# Reshaping an antibody interface on the HipA protein

Target, HipA protein (possibly one domain of it): MRKARVLVNNIEAGILEESETGKYLFNYHAGYEGAPVSLTMPLANKRYEFDKFPPFFEGLLPEGIMLEALLRKYKIDRNDYFGQLIKVGQDVVGAVVIEEFK

Starting antibody, heavy then light variable domain: VH: QVQLPESGPRLVKPSETLSLTCSVSGESDPDDLEFWTWIRQHPGKGLEWIGNILDKEFTDYSPSLKTRLTISIDTSKNQFYLRLNSATAADTAVYYCARLDEVVLPSGVIVFIMDVWGQGTTVTVSS VL: DIVMTQSPLSLPVTPGEPASISCRSSQSLLYKGGVYLLDWYLQKPGQSPQLLIYLNSNRASGVPDRFSGSGSGTYFTLKISRVEAEDVGVYYCMQQLQSPFTFGQGTKVEIK

Computed backbone of the complex, before any changes:
Amino acid sequence: MRKARVLVNNIEAGILEESETGKYLFNYHAGYEGAPVSLTMPLANKRYEFDKFPPFFEGLLPEGIMLEALLRKYKIDRNDYFGQLIKVGQDVVGAVVIEEFK
Amino acid sequence: QVQLPESGPRLVKPSETLSLTCSVSGESDPDDLEFWTWIRQHPGKGLEWIGNILDKEFTDYSPSLKTRLTISIDTSKNQFYLRLNSATAADTAVYYCARLDEVVLPSGVIVFIMDVWGQGTTVTVSS
Amino acid sequence: DIVMTQSPLSLPVTPGEPASISCRSSQSLLYKGGVYLLDWYLQKPGQSPQLLIYLNSNRASGVPDRFSGSGSGTYFTLKISRVEAEDVGVYYCMQQLQSPFTFGQGTKVEIK
Repeated sequence: MRKARVLVNNIEAGILEESETGKYLFNYHAGYEGAPVSLTMPLANKRYEFDKFPPFFEGLLPEGIMLEALLRKYKIDRNDYFGQLIKVGQDVVGAVVIEEFK
Repeated sequence: QVQLPESGPRLVKPSETLSLTCSVSGESDPDDLEFWTWIRQHPGKGLEWIGNILDKEFTDYSPSLKTRLTISIDTSKNQFYLRLNSATAADTAVYYCARLDEVVLPSGVIVFIMDVWGQGTTVTVSS
Repeated sequence: DIVMTQSPLSLPVTPGEPASISCRSSQSLLYKGGVYLLDWYLQKPGQSPQLLIYLNSNRASGVPDRFSGSGSGTYFTLKISRVEAEDVGVYYCMQQLQSPFTFGQGTKVEIK
């Protein structure tokens, strides 16, 4: 199981988790009242389950030549979306930042 | 430094294959990732990106040319190639090859710049 | 596709005076790591293009410091503080944020 902190506007909004079966769970922190991570994940629901890597987070990953470079330079598996997210997560565009949870 | 002379036939008949070679010479940093790129410039017009190649396993093509386009590489000869099938007069242009060299940002994010260009070769598609 | 629009398309200049060229993209060119994937090229008469400015504001090797790039989001500017005769040619902006990579139409700079 791997976990990542998800921050919105420098406020920790919740935790993204990858299970050993390749499923994903996003939980907003109790009491979080900032902006939602995505319009598709409103605060009204605190818990979101996904059978595959969540589309919003997948949209934060590099594509094309920049993805190819990332995979080759850091030896990341093409299907390891969580590993890719952790590598680039501090530098994603917009209000959302991803940090590895240790 | 790195040089990228283009070569190939300057006159191509309609419906035939436009074929060009870019020869890579000079020293490059073996630790850097480098993509190789084709660009063209139609008479009196601006620049148009054609495609990139890293190696035999990765190419990226302009969608407008994709169905007719093959970019390939031969590392033993330090050459990469452009093949554009079913040429028409609209493919008349100056063709450039260029290097995409890596820039690694402090965070480890990798981007690319076209820092070296060939001299260009004119291809005319005419009967 | 990201559309790149340059202004002006023709720029007559007097040597010693400043010049400014703008480039507008149809969407933000901001990328991971806080950089803008916008580069500037000069194509001098009879020559291939050469890189002037990369990642919005960085001068390429050998480019004189009279050239500078700035901008953010969807609007970018190349400035020449004091134009010299050797600066004539066509200037292009280009985005590398998403494939297909696209260029502006070009700005022809010439001595009046």

HipA proteins are best known as bacterial kinases linked to antibiotic persistence. Everything said here about structure and binding was computed, not measured. Residues are numbered sequentially along each chain, and heavy and light mark the antibody's two chains.

## The site on HipA

The antibody was modelled against a target helix presenting Ile65, Met66, Glu68, Ala69, Arg72, Lys73 and Tyr74, with Asp91 and Val93 to one side. The site was mixed: a greasy patch, two positive charges and a negative one. In the starting design, heavy Phe35, Phe58 and Phe112 packed against target Ile65, while heavy Asp55 and Glu102 formed salt bridges with target Arg72 and Lys73. The light chain covered Met66 and reached toward Asp91.

Each mutant carried two substitutions and was compared with the template, the best design so far. A mutant became the new template only if it was predicted to bind better.

## The first heavy loop and the helix

Our model estimated that heavy Leu33Phe with heavy Leu100Met diminished binding. Heavy residue 33, in the first loop, had packed on target Ala69 and Lys73; as Phe it touched Ala69 and Arg72. Heavy Met100, in the third loop, lost a faint contact with Ile65. Nearby, heavy Phe58 and Phe112 let go of Ile65, and heavy Leu54 let go of Arg72. The bulkier Phe may have disturbed these neighbors. The template was unchanged.

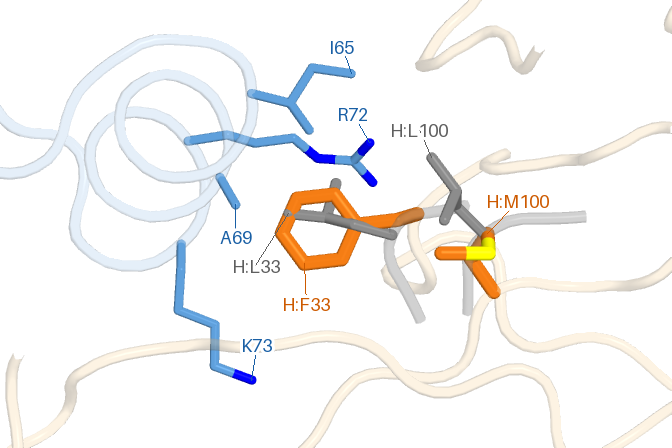
Heavy Leu33Phe and Leu100Met, with the old side chains in gray, the new ones in orange and target Ile65, Ala69, Arg72 and Lys73 in blue. These views use one predicted model apiece and draw its polar contacts as dashes; the text counts only contacts that most of the models share.

The sequence containing heavy Leu33Ile and light Gln98Lys was predicted to bind the target more tightly. Heavy Ile33 kept its packing on Ala69 but not on Lys73. Light residue 98, in the third light loop, had no steady contact before or after. The backbone of heavy Asp31 gained a hydrogen bond to Lys73, which may have helped, though the contacts explain the gain only thinly. Both substitutions entered the template.

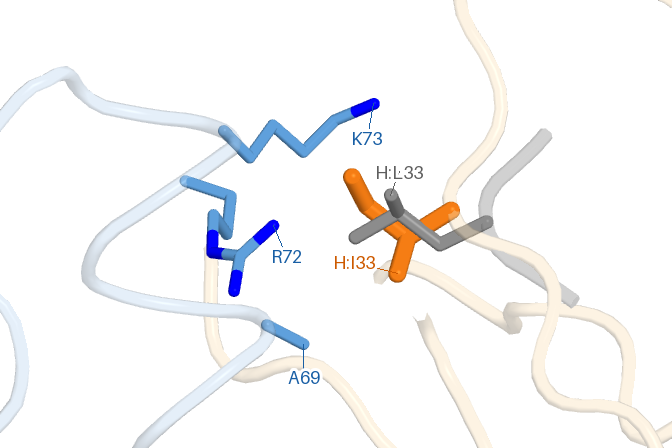
Heavy Leu33Ile beside target Ala69, Arg72 and Lys73.

Mutant: heavy Asp31Glu plus heavy Glu102Tyr; reference: the template; prediction: far worse. The backbone hydrogen bond from heavy residue 31 to Lys73 disappeared. In the third heavy loop, Glu102 had met Lys73 with a salt bridge; Tyr102 still packed there and made a hydrogen bond. A likely reason is that neutral Tyr could not replace a negative charge facing a positive one. The template stood.

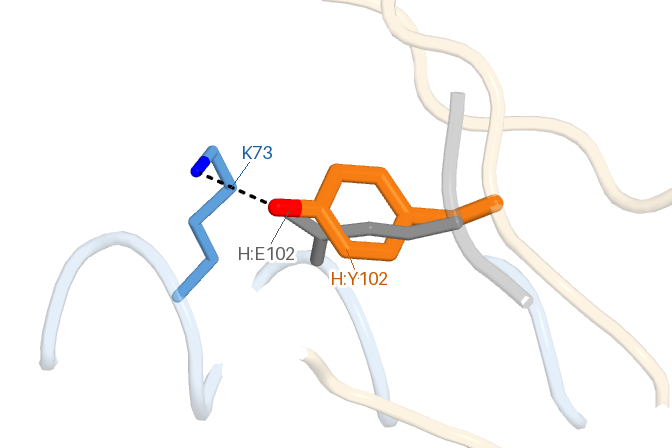
Heavy Glu102Tyr beside target Lys73.

If heavy Ile33Thr and light Leu37Trp were introduced together, binding was predicted to weaken greatly. Heavy Ile33 had packed on Ala69, and light Leu37, in the first light loop, had lightly brushed Met66. The model could not place this mutant reliably, so its new contacts cannot be read. Thr is smaller and more polar than Ile, which probably suited the greasy Ala69 surface less well. The template was kept.

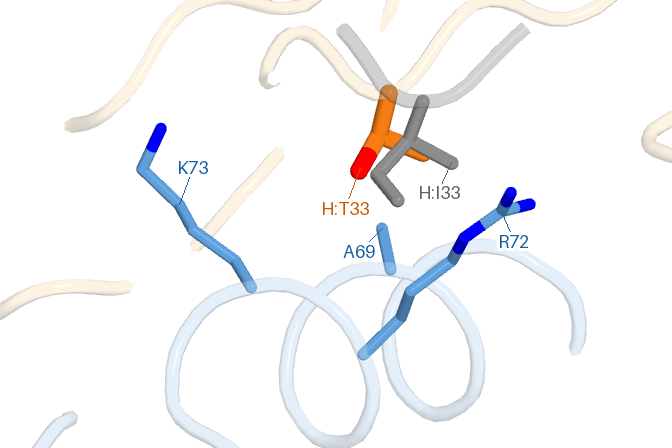
Heavy Ile33Thr beside target Ala69, Arg72 and Lys73.

## The second heavy loop, Arg72 and Ile65

Our model estimated that heavy Asp55Gly with heavy Phe58Thr greatly diminished binding. In the template, Asp55 formed a salt bridge with Arg72, and Phe58 packed on Gly64, Ile65 and Glu68. Again the mutant had no dependable placement. Gly has no side chain to pair with Arg72, and Thr offers much less greasy surface than Phe, so both losses may have contributed. The template did not change.

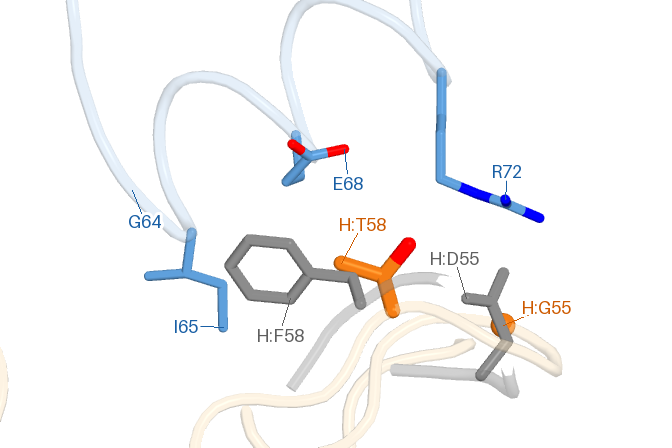
Heavy Asp55Gly and Phe58Thr beside target Gly64, Ile65, Glu68 and Arg72.

## The third heavy loop and its neighbors

The sequence containing heavy Ile110Leu and light Gly33Arg was predicted to bind the target far more loosely. Heavy Ile110 had packed on Ala69, Lys73 and Tyr74; Leu110 kept only Ala69. Light Arg33, in the first light loop, gained packing on Gln90 and Asp91 and a hydrogen bond to the backbone of Gln90. Meanwhile, hydrogen bonds from heavy Asp31, Ser107 and Gly108 to the target were lost. The new light-chain contacts presumably did not repay those losses. The template remained.

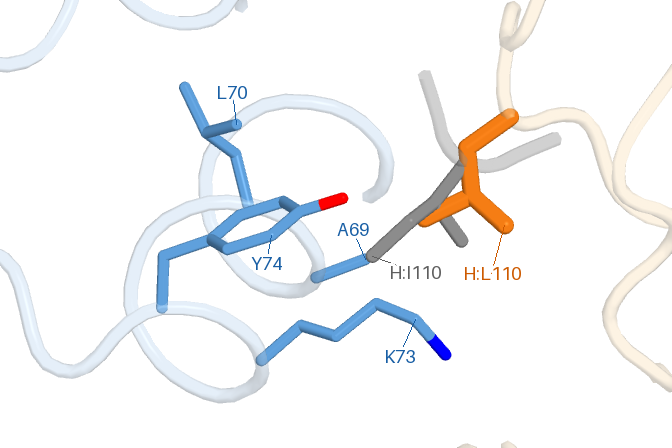
Heavy Ile110Leu beside target Ala69, Leu70, Lys73 and Tyr74.

Mutant: heavy Phe35Tyr plus heavy Ile110Leu; reference: the template; prediction: far worse. Tyr35, in the first heavy loop, still packed on Ile65 but no longer on Glu68. Leu110 held Ala69 and Lys73 but lost Tyr74. Heavy Phe112 also left Ile65, and light Lys32 lost its hydrogen bond to the backbone of Leu60. The added hydroxyl of Tyr may have fitted poorly in a greasy contact. The template stayed.

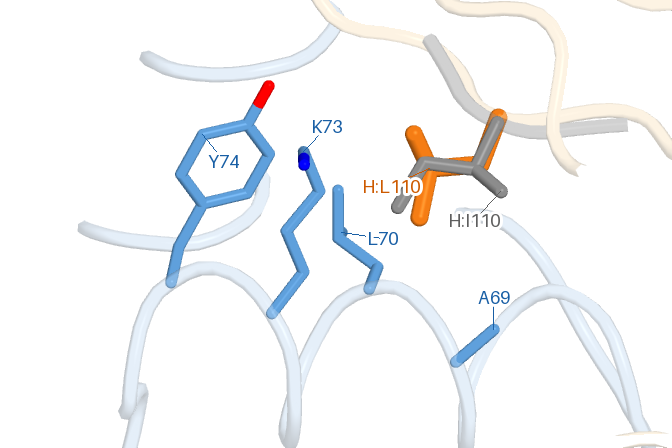
Heavy Ile110Leu, made together with heavy Phe35Tyr, beside target Ala69, Leu70, Lys73 and Tyr74.

If heavy Gly108Asp and light Leu37Tyr were introduced, binding was predicted to weaken. Gly108 had made a backbone hydrogen bond to Tyr74; Asp108 only grazed that residue. Light Tyr37 packed more firmly on Met66 than Leu had. Hydrogen bonds from heavy Asp31 and Ser107 were lost as well. Gly has no side chain, so the bulk added by Asp may have spoiled a close backbone approach. The template was retained.

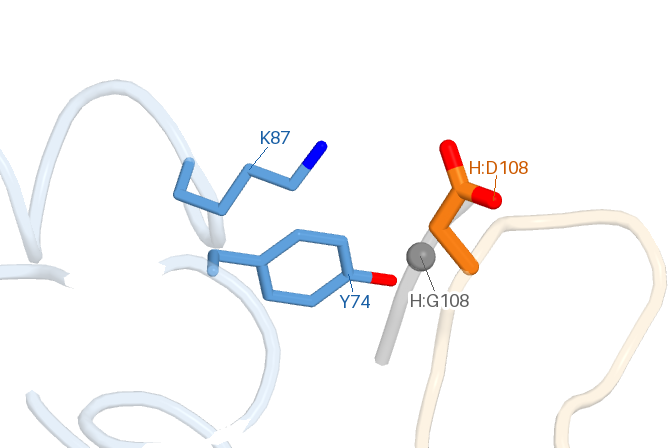
Heavy Gly108Asp beside target Tyr74 and Lys87.

Our model estimated that heavy Phe35Ile with heavy Leu54Asp diminished binding. Ile35 kept Ile65 but lost Glu68. In the second heavy loop, Leu54 had packed on Arg72, and Asp54 made a salt bridge with it instead. Since heavy Asp55 already paired with Arg72, a second negative charge may have added too little to offset the smaller side chain at 35. The template held.

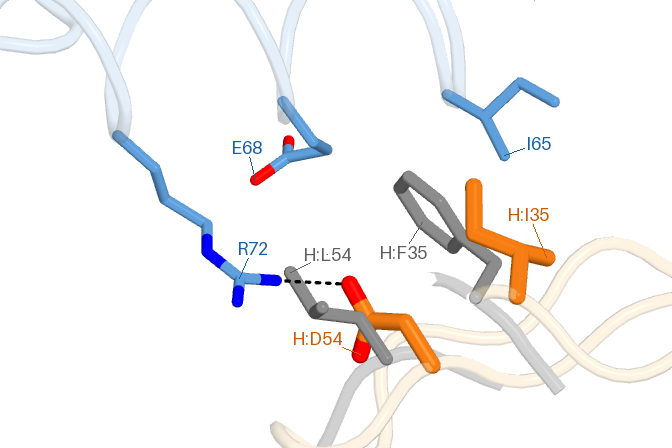
Heavy Phe35Ile and Leu54Asp beside target Ile65, Glu68 and Arg72.

## Where the light chain meets Val88 to Val93

The sequence containing heavy Val109Ala and light Gly33Asp was predicted to bind the target far more tightly. Heavy residue 109, in the third loop, moved its packing from Asp91 to Val88. Light Asp33 barely reached Gln90. Around them, light Lys32 added hydrogen bonds to the backbones of Val88 and Gln90, and light Leu30 also packed on Val92. Some heavy-chain contacts disappeared, including Ser107's hydrogen bond to Asp91. The smaller Ala may have eased crowding here, but the pair was not separated. Both substitutions joined the template.

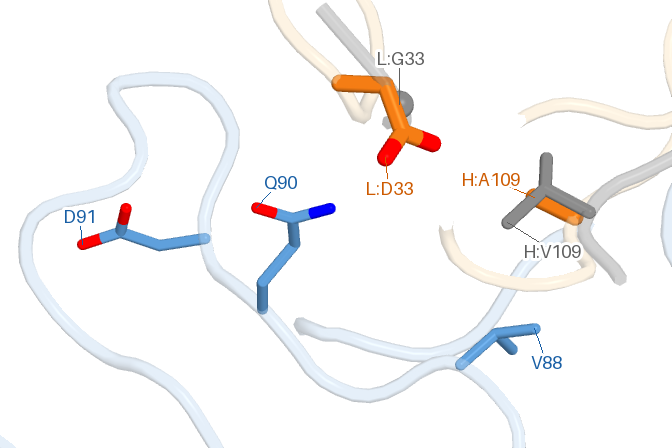
Heavy Val109Ala and light Gly33Asp beside target Val88, Gln90 and Asp91.

Mutant: heavy Phe58Asp plus light Asp33Glu; reference: the new template; prediction: far worse. Phe58 had packed on Ile65 and Glu68. Asp58 formed a salt bridge with Arg72 but sat close to Glu68, which is also negative. Light Glu33 only skimmed Asp91 and Val92, and light Lys32 lost its hydrogen bond to Val88. Repulsion from Glu68, together with the lost aromatic surface, probably mattered. The template was left as it was.

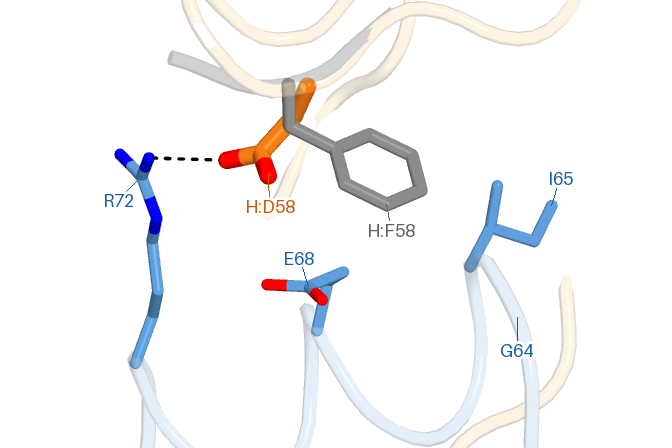
Heavy Phe58Asp beside target Gly64, Ile65, Glu68 and Arg72.

If heavy Ile110Pro and light Lys32Leu were introduced, binding was predicted to weaken. Pro110 packed on Ala69 and Leu70 but gave up Lys73. Light Lys32 had packed on Pro62 and made hydrogen bonds to the backbones of Leu60, Val88 and Gln90; Leu32 packed on Val88 and Val92 instead. Light Asp33 now lay against Asp91, and that pairing of like charges may have been costly. The template persisted.

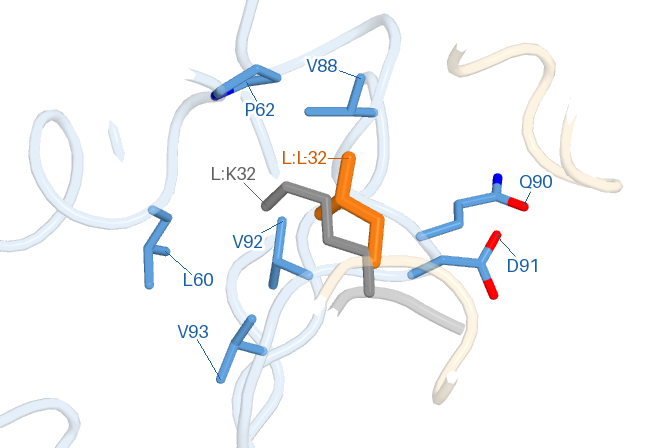
Light Lys32Leu beside target Leu60, Pro62, Val88, Gln90, Asp91, Val92 and Val93.

Our model estimated that heavy Ser107Asp with heavy Ile110Asn greatly diminished binding. Ser107 had only glancing contacts with Lys87, Val88 and Gln90, while Ile110 packed on Ala69 and Lys73. This mutant, too, lacked a trustworthy placement. Polar Asn was probably a poor replacement for greasy Ile beside Ala69. The template was not replaced.

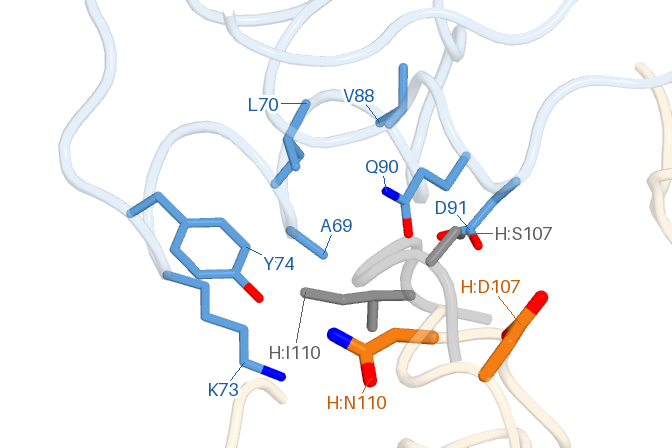
Heavy Ser107Asp and Ile110Asn beside target Ala69, Leu70, Lys73, Tyr74, Val88, Gln90 and Asp91.

The sequence containing heavy Ala109Leu and light Leu30Met was predicted to bind the target more loosely. Leu109 still packed on Val88. Light Met30 kept Val93 but lost Val92, and light Lys32 lost its hydrogen bonds to the backbones of Val88 and Gln90. The larger Leu may have crowded this edge. The template carried on.

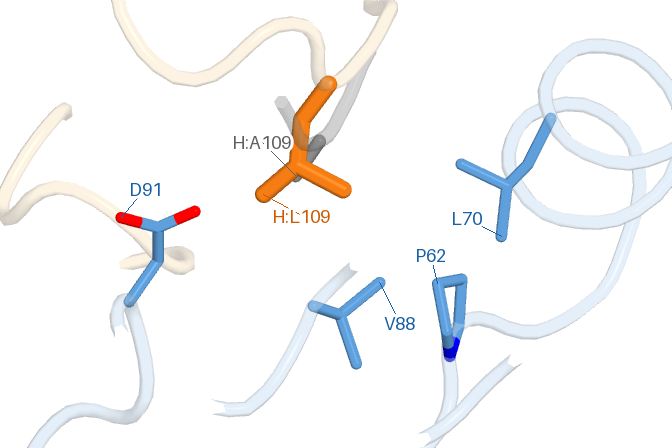
Heavy Ala109Leu beside target Pro62, Leu70, Val88 and Asp91.

Mutant: heavy Asn52Trp plus heavy Ile110Leu; reference: the template; prediction: far worse. In the second heavy loop, Asn52 had barely met Ile65, whereas Trp52 packed on it. Leu110 kept the same partners as Ile, Ala69 and Lys73. The only listed loss was light Lys32's packing on Pro62, so the contacts do not explain so large a drop. The template was untouched.

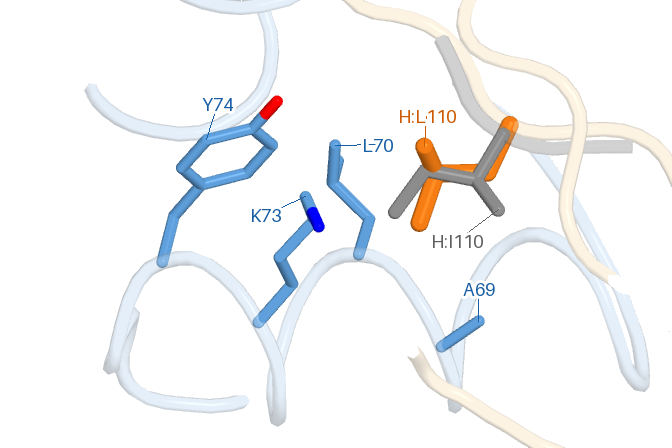
Heavy Ile110Leu, made together with heavy Asn52Trp, beside target Ala69, Leu70, Lys73 and Tyr74.

If heavy Glu57Gly and light Lys32Ile were introduced, binding was predicted to stay about the same. Heavy residue 57, in the second loop, had no steady contact either way. Light Ile32 gave up Pro62 and all three backbone hydrogen bonds, and packed on Gln90. Greasy packing may have made up for the lost polar contacts. With no predicted gain, the template stayed in place.

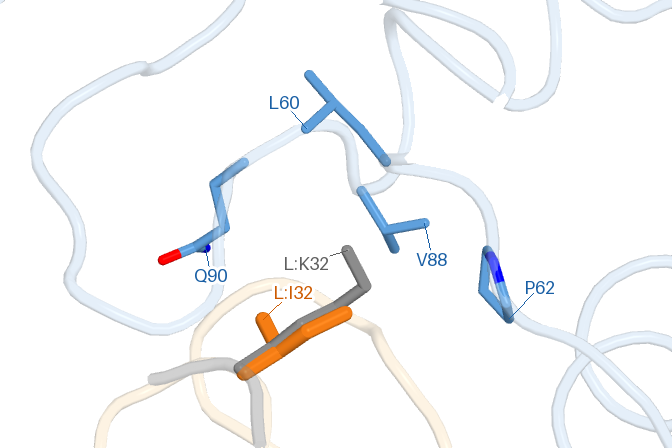
Light Lys32Ile beside target Leu60, Pro62, Val88 and Gln90.

## The final design

The last template was the overall best, predicted to bind far better than the starting antibody. It carried heavy Leu33Ile and Val109Ala, and light Gly33Asp and Gln98Lys.

Final antibody, heavy then light variable domain: VH: QVQLPESGPRLVKPSETLSLTCSVSGESDPDDIEFWTWIRQHPGKGLEWIGNILDKEFTDYSPSLKTRLTISIDTSKNQFYLRLNSATAADTAVYYCARLDEVVLPSGAIVFIMDVWGQGTTVTVSS VL: DIVMTQSPLSLPVTPGEPASISCRSSQSLLYKDGVYLLDWYLQKPGQSPQLLIYLNSNRASGVPDRFSGSGSGTYFTLKISRVEAEDVGVYYCMQQLKSPFTFGQGTKVEIK

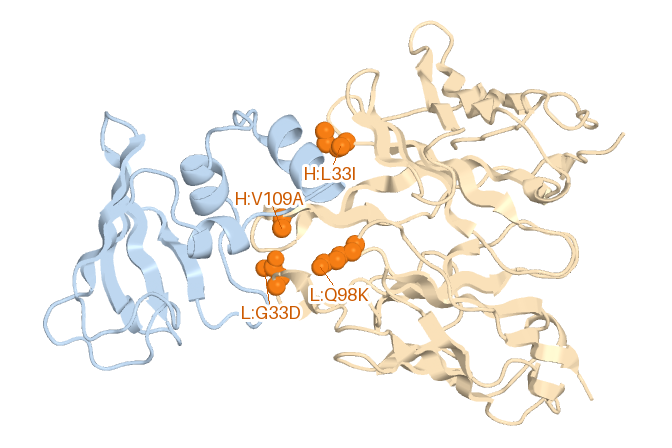
The whole final complex, with the target in pale blue, the antibody in pale orange and the side chains that differ from the start as orange spheres.

## What this site asks of a binder

The predictions favored a greasy core flanked by negative charge. Heavy Phe35 and Phe58 faced Ile65, and no replacement tried at either was predicted to help: Tyr or Ile at 35, Thr or Asp at 58. Heavy 33 and 110 lay on Ala69, where Ile was the best residue tried. Phe and Thr at 33, and Leu, Pro and Asn at 110, all appeared in weaker mutants, though always with a partner substitution.

Target Arg72 and Lys73 called for acids, supplied by heavy Asp55 and Glu102. Extra acids were no sure gain, least of all near Glu68. Heavy Gly108 was best left small, and at heavy 109 Ala was favored over both Val and Leu, again with partners changing alongside.

On the light chain, position 32 looked tolerant: Lys made more polar contacts, yet Ile came out about even in its pair. Asp at light 33 belonged to a much improved pair, but its own share is unknown, as is that of light Lys98, which touched nothing steadily. The predictions therefore favor keeping the aromatic, greasy and acidic anchors, avoiding bulk at heavy 108 and 109, and testing paired substitutions singly before trusting either one.